The starting design was a nanobody (VHH) directed at an ABM domain-containing protein. Its CDR2 lay against the target's helices, while CDR3 reached across a helix to a neighbouring strand.

Target sequence: MLTVIATLSSENSDAERLLTELENLQQSSRQEVGCLRYELSVKNDAEQTTYLVSEQWASNEHFEAHKNAPHFKAFGDAVGAFITSTNIDVYKTIG

Starting nanobody: EVQLVESGGGLVQPGGSLRLSCAASGFSVDSWGTAWYRQAPGKGRELVAGIPKSGGIRYADSVKGRFTISRDNAKNTLYLQMNSLRPEDTAVYYCAAIYFDVNSPNFFTFYWGQGTLVTVSS

A model of the two together, with the target as the first chain:
Amino acid sequence: MLTVIATLSSENSDAERLLTELENLQQSSRQEVGCLRYELSVKNDAEQTTYLVSEQWASNEHFEAHKNAPHFKAFGDAVGAFITSTNIDVYKTIG
Amino acid sequence: EVQLVESGGGLVQPGGSLRLSCAASGFSVDSWGTAWYRQAPGKGRELVAGIPKSGGIRYADSVKGRFTISRDNAKNTLYLQMNSLRPEDTAVYYCAAIYFDVNSPNFFTFYWGQGTLVTVSS
Repeated sequence: MLTVIATLSSENSDAERLLTELENLQQSSRQEVGCLRYELSVKNDAEQTTYLVSEQWASNEHFEAHKNAPHFKAFGDAVGAFITSTNIDVYKTIG
Repeated sequence: EVQLVESGGGLVQPGGSLRLSCAASGFSVDSWGTAWYRQAPGKGRELVAGIPKSGGIRYADSVKGRFTISRDNAKNTLYLQMNSLRPEDTAVYYCAAIYFDVNSPNFFTFYWGQGTLVTVSS
């Protein structure tokens, strides 16, 4: 099992647009074989909004399939021009 | 190879206008996300205007109504029309291309031009 922790930030004025795209991505990702958890969280600062995506995948192969899915590509194409930062960490789930 | 070359910066009086150009090569400007960023002295780089690959054009609140981003796909060029310029618009302006690549560590690769200086003197 893999735990994936992703953070994505935008300026506060783009936060609603980013949330809409993240919700679409969440809905589609939850339908994928091997998606065990796909949760969204938010943190607001004075200058920017950061979303946390907490994911759990049954295997590395399931996560690789997710990265190549059409709905993931569509997400990247929609948000790339207004994302200010990203961070993706992949963990082996141990408990 | 991806290259971005900005031009059109210069010295202008408050209330004046400039048009920045960004000649792109190595990709088509309608195939990737594209944007203008700026960096004022002593500040971080900030988004000015962006055209995502899909979805709507985005403007920073500080330039909305004064600046217009556009592109000419036949010339493979991104533009920023800057009207009603103010001293606080003084910055180095950077053209950016954004490639979504699931094989990169953070999924987005940014390509930057060298920048063009805009000085608005009061």

Numbering is sequential along each chain, not by an antibody scheme. The binder's Phe100, Val102 and Phe107 surrounded target Phe72, its Asn106 hydrogen-bonded to the strand, and its Arg58 formed a salt bridge with target Asp14. All structures and effects on binding were computed with a model, not measured. Each mutant was made from the best design so far, called the reference, and compared with it. Mutated residues always belong to the binder, and their contact partners to the target.

## Mutant 1: positions 56 and 108

Glycine 56, whose backbone bonded to target Arg17, was changed to aspartate, and phenylalanine 108, which covered Gly76, Gly80 and Thr86, to proline. Predicted affinity fell sharply, and no reliable pose emerged. Lost aromatic packing or reduced backbone freedom in either loop may have been responsible.

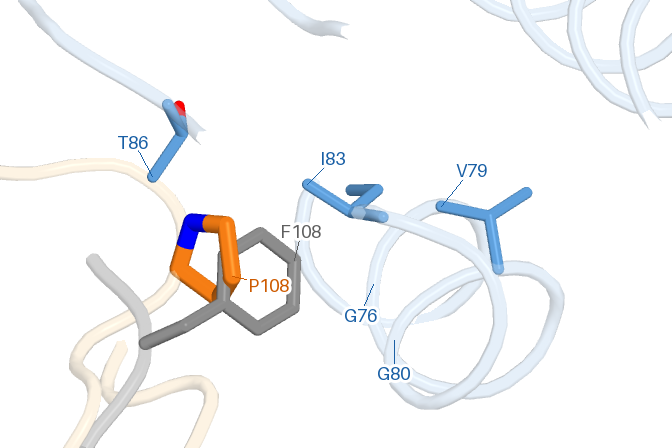
Phenylalanine 108 (gray) to proline (orange), with target residues including Gly76, Gly80 and Thr86 in blue. These views use one predicted model apiece and draw its polar contacts as dashes; the text follows the consensus of the predictions, so the two can differ.

## Mutant 2: positions 54 and 107

The mutations were serine 54 to histidine and phenylalanine 107 to tryptophan. The serine had shared a backbone hydrogen bond with target Asp77, and the phenylalanine had touched Lys67, Phe72 and Ile88. This was a poorer predicted binder. It could not be placed with confidence, perhaps because one or both replacements were too bulky.

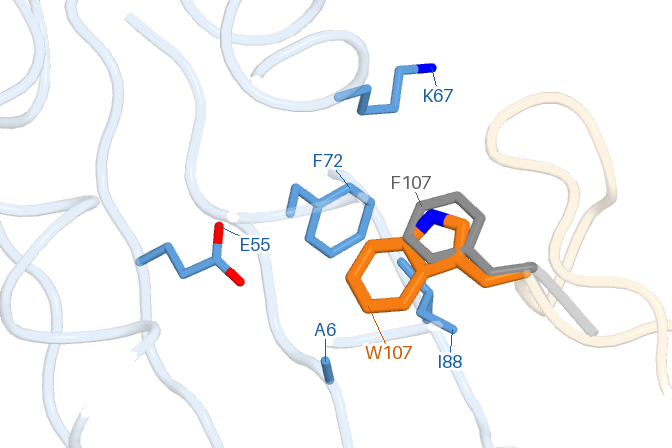
Phenylalanine 107 to tryptophan, near target Lys67, Phe72 and Ile88.

## Mutant 3: positions 54 and 107

At the same two contact sites, serine 54 went to threonine and phenylalanine 107 to tyrosine. Predicted affinity rose substantially, and this mutant became the reference. Thr54 added packing and another hydrogen bond to target Asp77, while Tyr107 stayed against Lys67, Phe72 and Ile88. A closer fit at Asp77 may have helped, although neither mutation was tested alone.

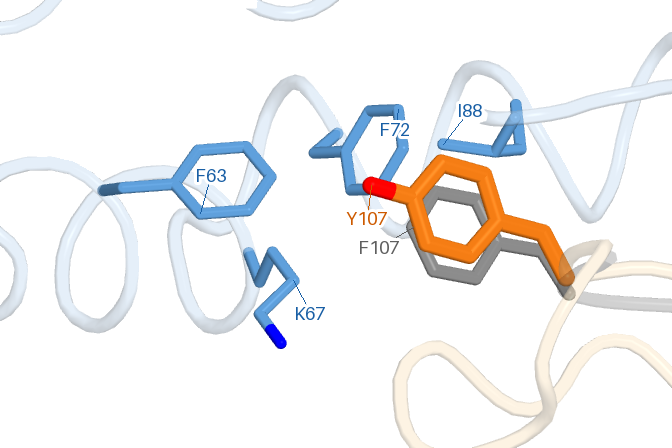
Phenylalanine 107 to tyrosine, among target Phe63, Lys67, Phe72 and Ile88.

## Mutant 4: positions 51 and 102

Isoleucine 51, which grazed target Ala81, was mutated to arginine, and valine 102, resting on Lys67 and Phe72, to leucine. The modelled interface deteriorated severely. Both residues kept the same partners, so the contacts explain little, although binder Arg58 left target Phe82.

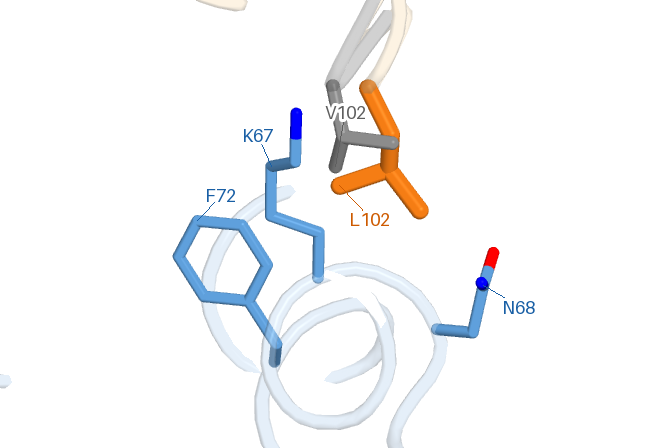
Valine 102 to leucine, beside target Lys67, Asn68 and Phe72.

## Mutant 5: positions 52 and 110

Proline 52 to tryptophan was paired with phenylalanine 110 to tyrosine, replacing residues that met target Ala81 and Thr84, respectively. The pair was predicted to be very damaging. Trp52 lay on Gly80 and Ala81, and Tyr110 bonded to the target backbone, but binder Lys53 and Thr54 lost their backbone bonds to Asp77. The large indole may have pushed CDR2 off the helix.

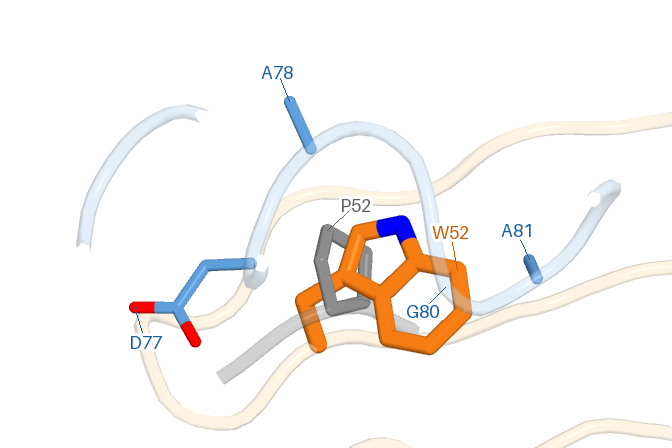
Proline 52 to tryptophan near target Asp77, Gly80 and Ala81, with the old binder laid onto the new pose.

## Mutant 6: positions 50 and 108

Glycine 50, in faint contact with target Ala81, went to isoleucine, and phenylalanine 108, spanning Gly76, Val79, Gly80 and Thr86, to glutamine. The result was a far poorer predicted binder. The pose shifted, with Ile50 meeting Phe82 and Gln108 bonding to the target backbone. Those polar bonds apparently did not offset the lost ring and the added bulk at 50.

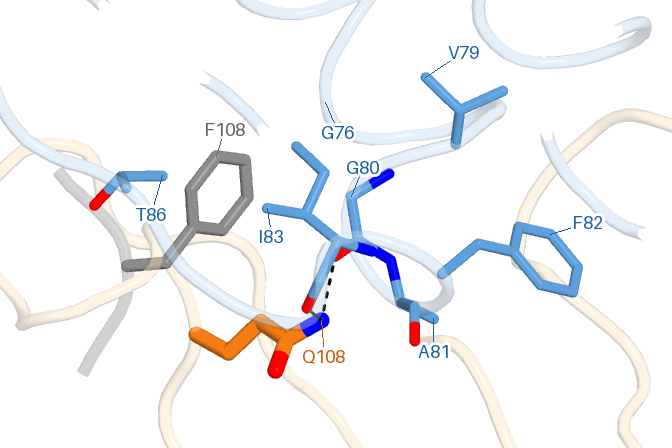
Phenylalanine 108 to glutamine, by target Gly76, Gly80, Ala81 and Ile83.

## Mutant 7: positions 34 and 102

Threonine 34, which only brushed target Ala81, was changed to methionine, and valine 102, against Lys67 and Phe72, to proline. The mutations were predicted to improve binding, and both were carried forward. Their own contacts were unchanged, but binder Arg58 gained packing with target Asp14, and binder Phe108 with Ile83. Proline may have stiffened CDR3 in a suitable shape.

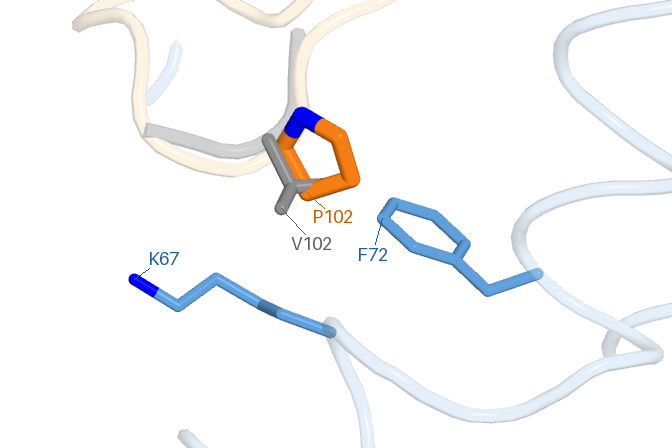
Valine 102 to proline, next to target Lys67 and Phe72.

## Mutant 8: positions 50, 51, 105 and 107

This mutant combined glycine 50 to phenylalanine, isoleucine 51 to tyrosine, proline 105 to phenylalanine and tyrosine 107 to phenylalanine. The first three had skimmed target Ala81 or Ile88, whereas Tyr107 engaged Lys67, Phe72 and Ile88. Predicted affinity fell steeply. Phe50 spread over Ala78, Val79, Ala81 and Phe82, but CDR2 lost its backbone bonds to Asp77 and Phe107 lost Lys67. The ring at 50 plausibly acted as a wedge.

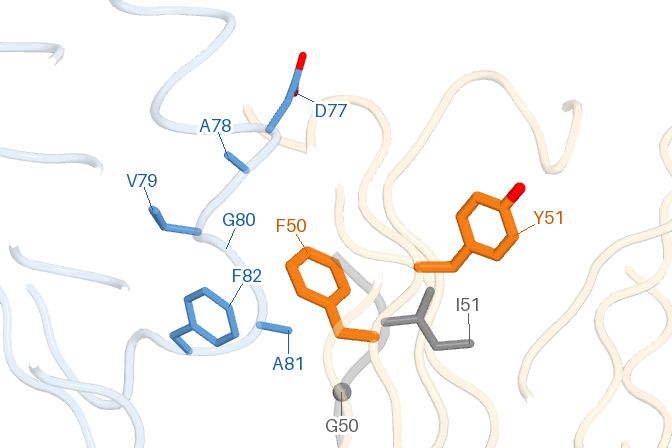
Glycine 50 to phenylalanine and isoleucine 51 to tyrosine, alongside target Asp77 through Phe82.

## Mutant 9: positions 54 and 100

Threonine 54, backbone-bonded to target Asp77, reverted to serine, and phenylalanine 100, lying over Phe72, Lys73 and Gly76, went to leucine. Together they were predicted to impair binding greatly. Those contacts persisted, though binder Phe108 lost target Val79. The smaller side chains may have fitted less snugly, but the contacts hardly account for so large an effect.

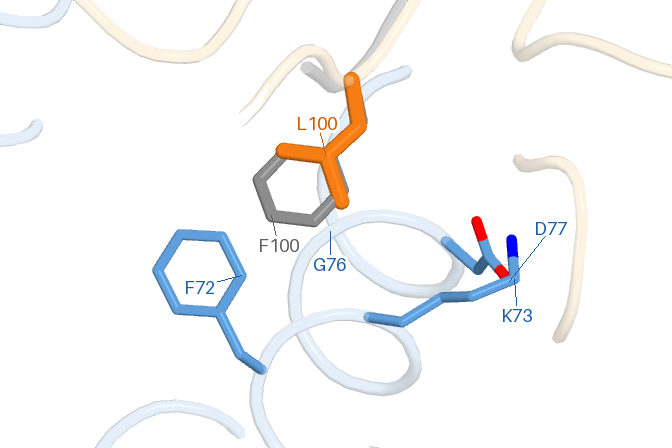
Phenylalanine 100 to leucine, with target Phe72, Lys73 and Gly76.

## Mutant 10: positions 52, 54, 99 and 110

The mutations were proline 52 to alanine, threonine 54 to asparagine, tyrosine 99 to lysine and phenylalanine 110 to tryptophan. Pro52 had touched target Ala81 and Thr54 had bonded to Asp77; Tyr99 lacked a stable partner, and Phe110 scarcely reached Ile83 and Thr84. The modelled interface improved, making this the reference.

Ala52 and Asn54 settled against target Ala78, the Asp77 backbone bond survived, and Trp110 covered Ile83, Thr84 and Ser85. Lys99 found no partner, and binder Gly56 lost its bond to Arg17. Broader packing on helix and strand probably outweighed that loss.

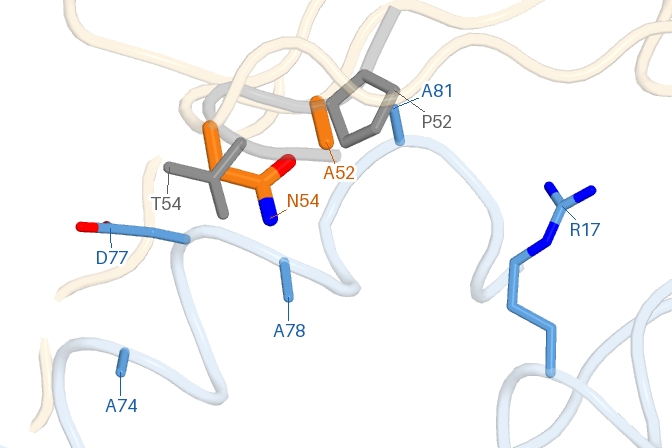
Proline 52 to alanine and threonine 54 to asparagine, near target Asp77, Ala78 and Ala81.

## Mutant 11: positions 28, 30, 53 and 104

Serine 28 went to threonine, aspartate 30 to serine, lysine 53 to arginine and serine 104 to glycine. Only Lys53 had steadily met the target, at Asp77 and near the like-charged Lys73. The set was predicted to be tolerated, with binding essentially unchanged, and was not kept. Arg53 added a salt bridge to Asp77 but remained near Lys73, which may have limited any benefit.

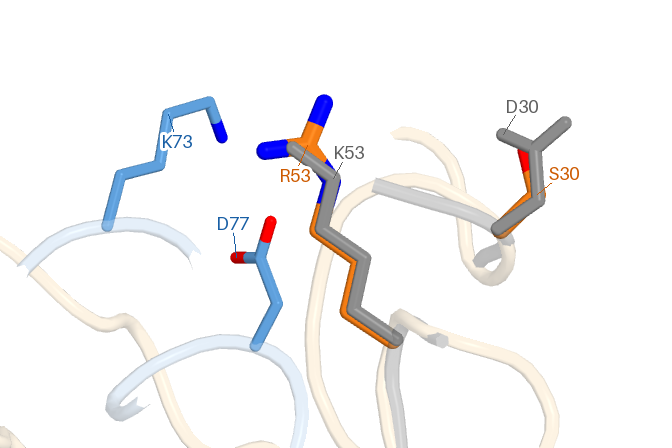
Lysine 53 to arginine and aspartate 30 to serine, with target Lys73 and Asp77.

## Mutant 12: positions 53 and 100

Lysine 53, on target Asp77, and phenylalanine 100, on Phe72, Lys73 and Gly76, were both mutated to isoleucine. Predicted affinity fell. Ile53 held Asp77 without the charge repulsion, but Ile100 reached only Gly76, suggesting that the ring's reach mattered more than relieving that repulsion.

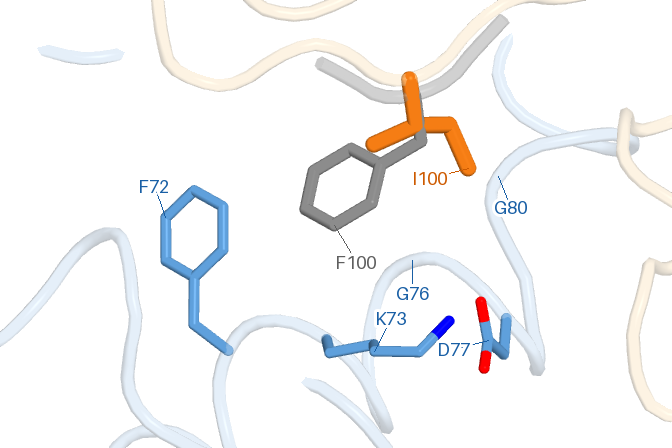
Phenylalanine 100 to isoleucine, beside target Phe72, Lys73 and Gly76.

## Mutant 13: positions 57, 105, 106 and 110

Isoleucine 57 to leucine and proline 105 to glutamate altered marginal contacts with target Arg17 and Ile88. With them came asparagine 106 to aspartate and tryptophan 110 to leucine, at residues that together had covered Ile83 through Ile88. The combination was predicted to be highly damaging. Asp106 kept the hydrogen bonds but lost Asn87, and Leu110 made no lasting contact. Reduced strand coverage was a likely contributor.

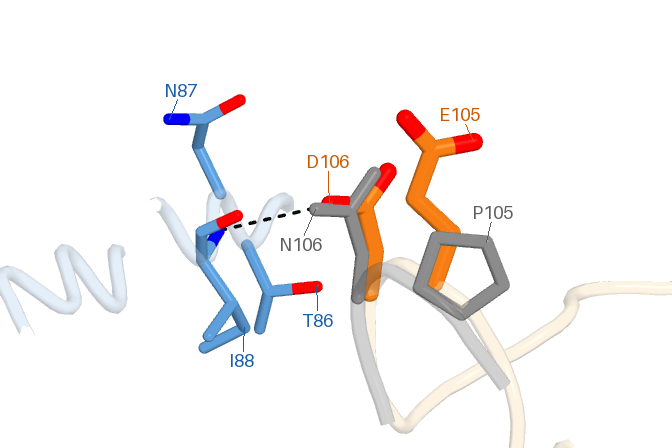
Asparagine 106 to aspartate and proline 105 to glutamate, along target Thr86, Asn87 and Ile88.

## Mutant 14: positions 53, 102, 107 and 110

Lysine 53, on target Asp77, went to arginine, and tryptophan 110, on Ile83 through Ser85, to phenylalanine. Proline 102 to valine and tyrosine 107 to glycine changed two partners of Lys67 and Phe72. This was a much poorer predicted binder, and its pose was uncertain. Removal of the ring at 107 was the likeliest cause, since the other three replacements had all appeared in earlier references or tolerated mutants.

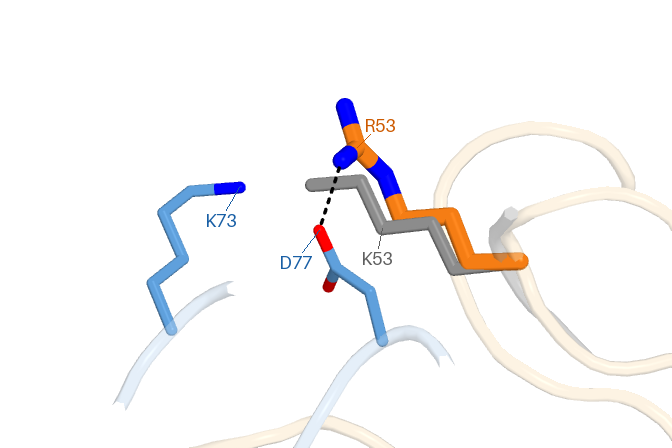
Lysine 53 to arginine, near target Lys73 and Asp77.

## Mutant 15: positions 98 and 107

Isoleucine 98, against target Gly80, was changed to leucine, and tyrosine 107, against Lys67, Phe72 and Ile88, to phenylalanine. The modelled interface deteriorated. Both retained their partners, but binder Phe108 lost Gly80 and Ile83. Either the altered branching or the missing hydroxyl may have disturbed CDR3 packing.

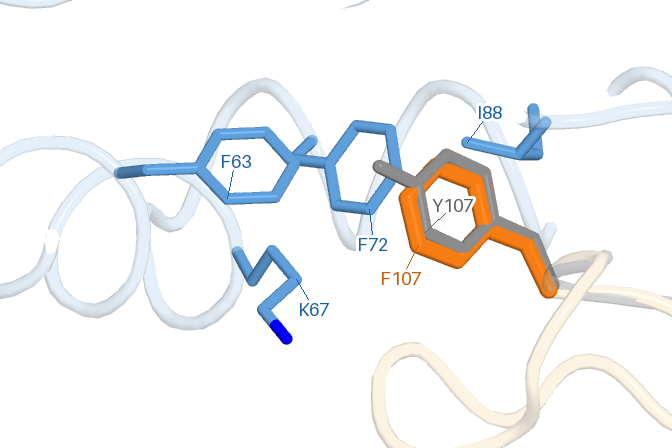
Tyrosine 107 to phenylalanine, among target Phe63, Lys67, Phe72 and Ile88.

## Mutant 16: positions 106 and 107

Asparagine 106, bonded to target Thr86 and Ile88, went to threonine, and tyrosine 107, bridging Lys67, Phe72 and Ile88, to isoleucine. These mutations were predicted to impair binding. Thr106 retained only its backbone bond to Thr86, and Ile107 touched only Ile88. Both side chains seemed too short, and new hydrogen bonds elsewhere did not compensate.

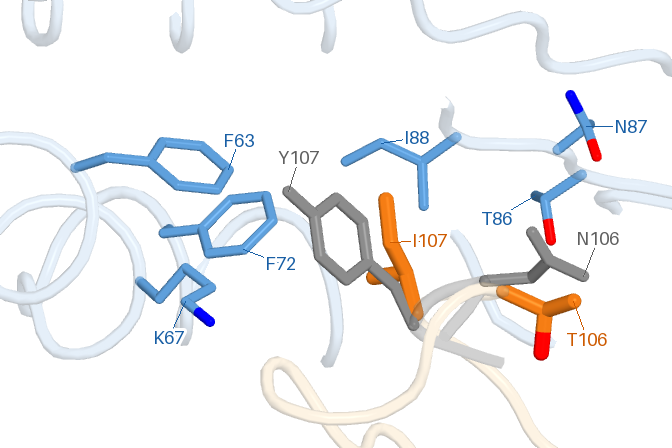
Tyrosine 107 to isoleucine and asparagine 106 to threonine, by target Phe72, Thr86 and Ile88.

## Mutant 17: positions 35 and 103

Alanine 35, which grazed target Ala81, was mutated to tryptophan, and asparagine 103, loosely touching Glu64 and Lys67, to histidine. There was a large fall in predicted affinity. Trp35 pressed on Ala81, and His103 met Lys67 and bonded to Asn68, but CDR2 lost Ala78 and a backbone bond to Asp77. The tryptophan may have propped the surfaces apart.

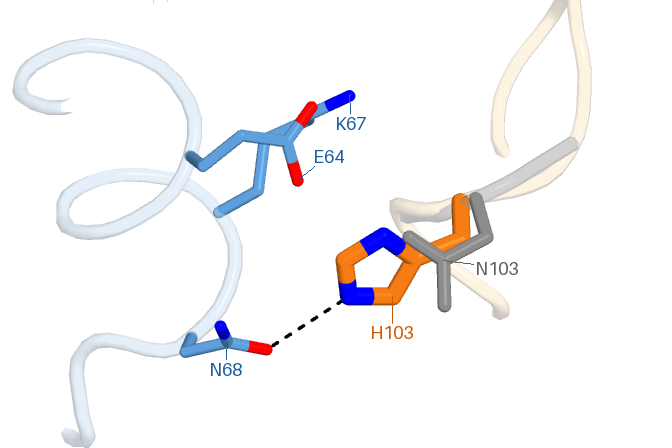
Asparagine 103 to histidine, next to target Glu64, Lys67 and Asn68.

## Mutant 18: positions 50 and 107

Glycine 50, just reaching target Ala81, went to isoleucine, and tyrosine 107, on Lys67, Phe72 and Ile88, to valine. The modelled interface deteriorated greatly. Ile50 lodged against Ala81 and Phe82, while binder Leu47 lost Glu11 and Phe82, and Val107 missed Lys67. Crowding at one site and underfilling at the other probably combined.

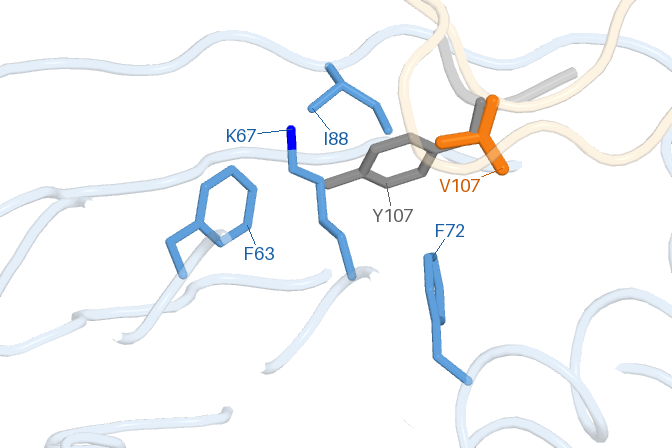
Tyrosine 107 to valine, with target Phe63, Lys67, Phe72 and Ile88.

## Mutant 19: positions 50 and 102

Glycine 50, beside target Ala81, was changed to tryptophan, and proline 102, resting on Lys67 and Phe72, to glutamate. The pair was predicted to impair binding severely. Glu102 gained a salt bridge to Lys73 but left Phe72. Trp50 met Gly80 and Ala81 as CDR2 lost contacts with Asp77 and Ala78, again suggesting crowding.

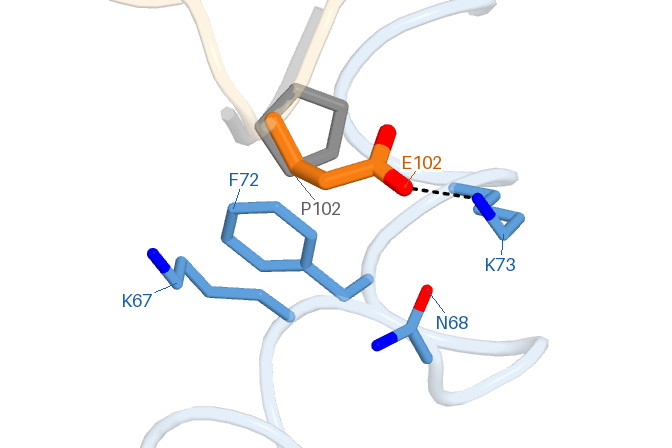
Proline 102 to glutamate, near target Lys67, Phe72 and Lys73.

## The final design and what the predictions favored

Mutant 10 was the best design overall, a far better predicted binder than the start, with a confidently modelled interface. It carried Met34, Ala52, Asn54, Lys99, Pro102, Tyr107 and Trp110.

Final nanobody: EVQLVESGGGLVQPGGSLRLSCAASGFSVDSWGMAWYRQAPGKGRELVAGIAKNGGIRYADSVKGRFTISRDNAKNTLYLQMNSLRPEDTAVYYCAAIKFDPNSPNYFTWYWGQGTLVTVSS

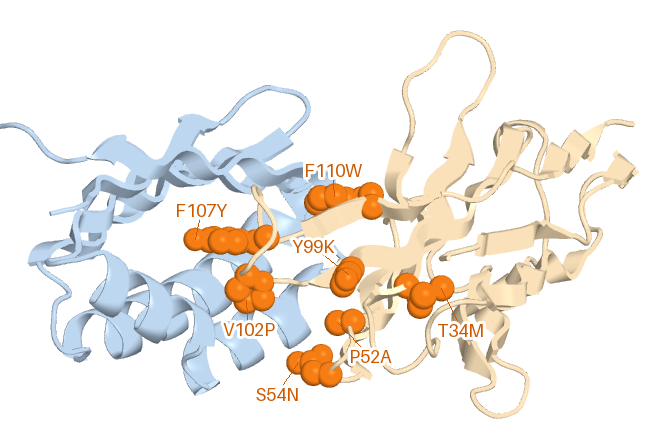
The final complex, with the target pale blue, the binder pale orange and side chains that differ from the start as orange spheres.

Because mutations always came in groups, preferences at single positions remain inferences. The predictions favored an aromatic CDR3: binder Phe100 and Tyr107 around target Phe72, supported by a compact Pro102; Phe108 over target Gly76 and Gly80, where the absence of side chains lets a ring approach the helix; and Trp110 along target Ile83 through Ser85. They also favored asparagine at binder position 106 to bond with the strand, a small residue at 52, and a modest polar one at 54, with the CDR2 backbone bonded to target Asp77.

The predictions disfavored replacing the CDR3 rings with non-aromatic side chains, and adding bulk at binder positions 35, 50 or 52, opposite target Ala81. New contacts there repeatedly came with the loss of existing ones, so that face of the binder was best kept small.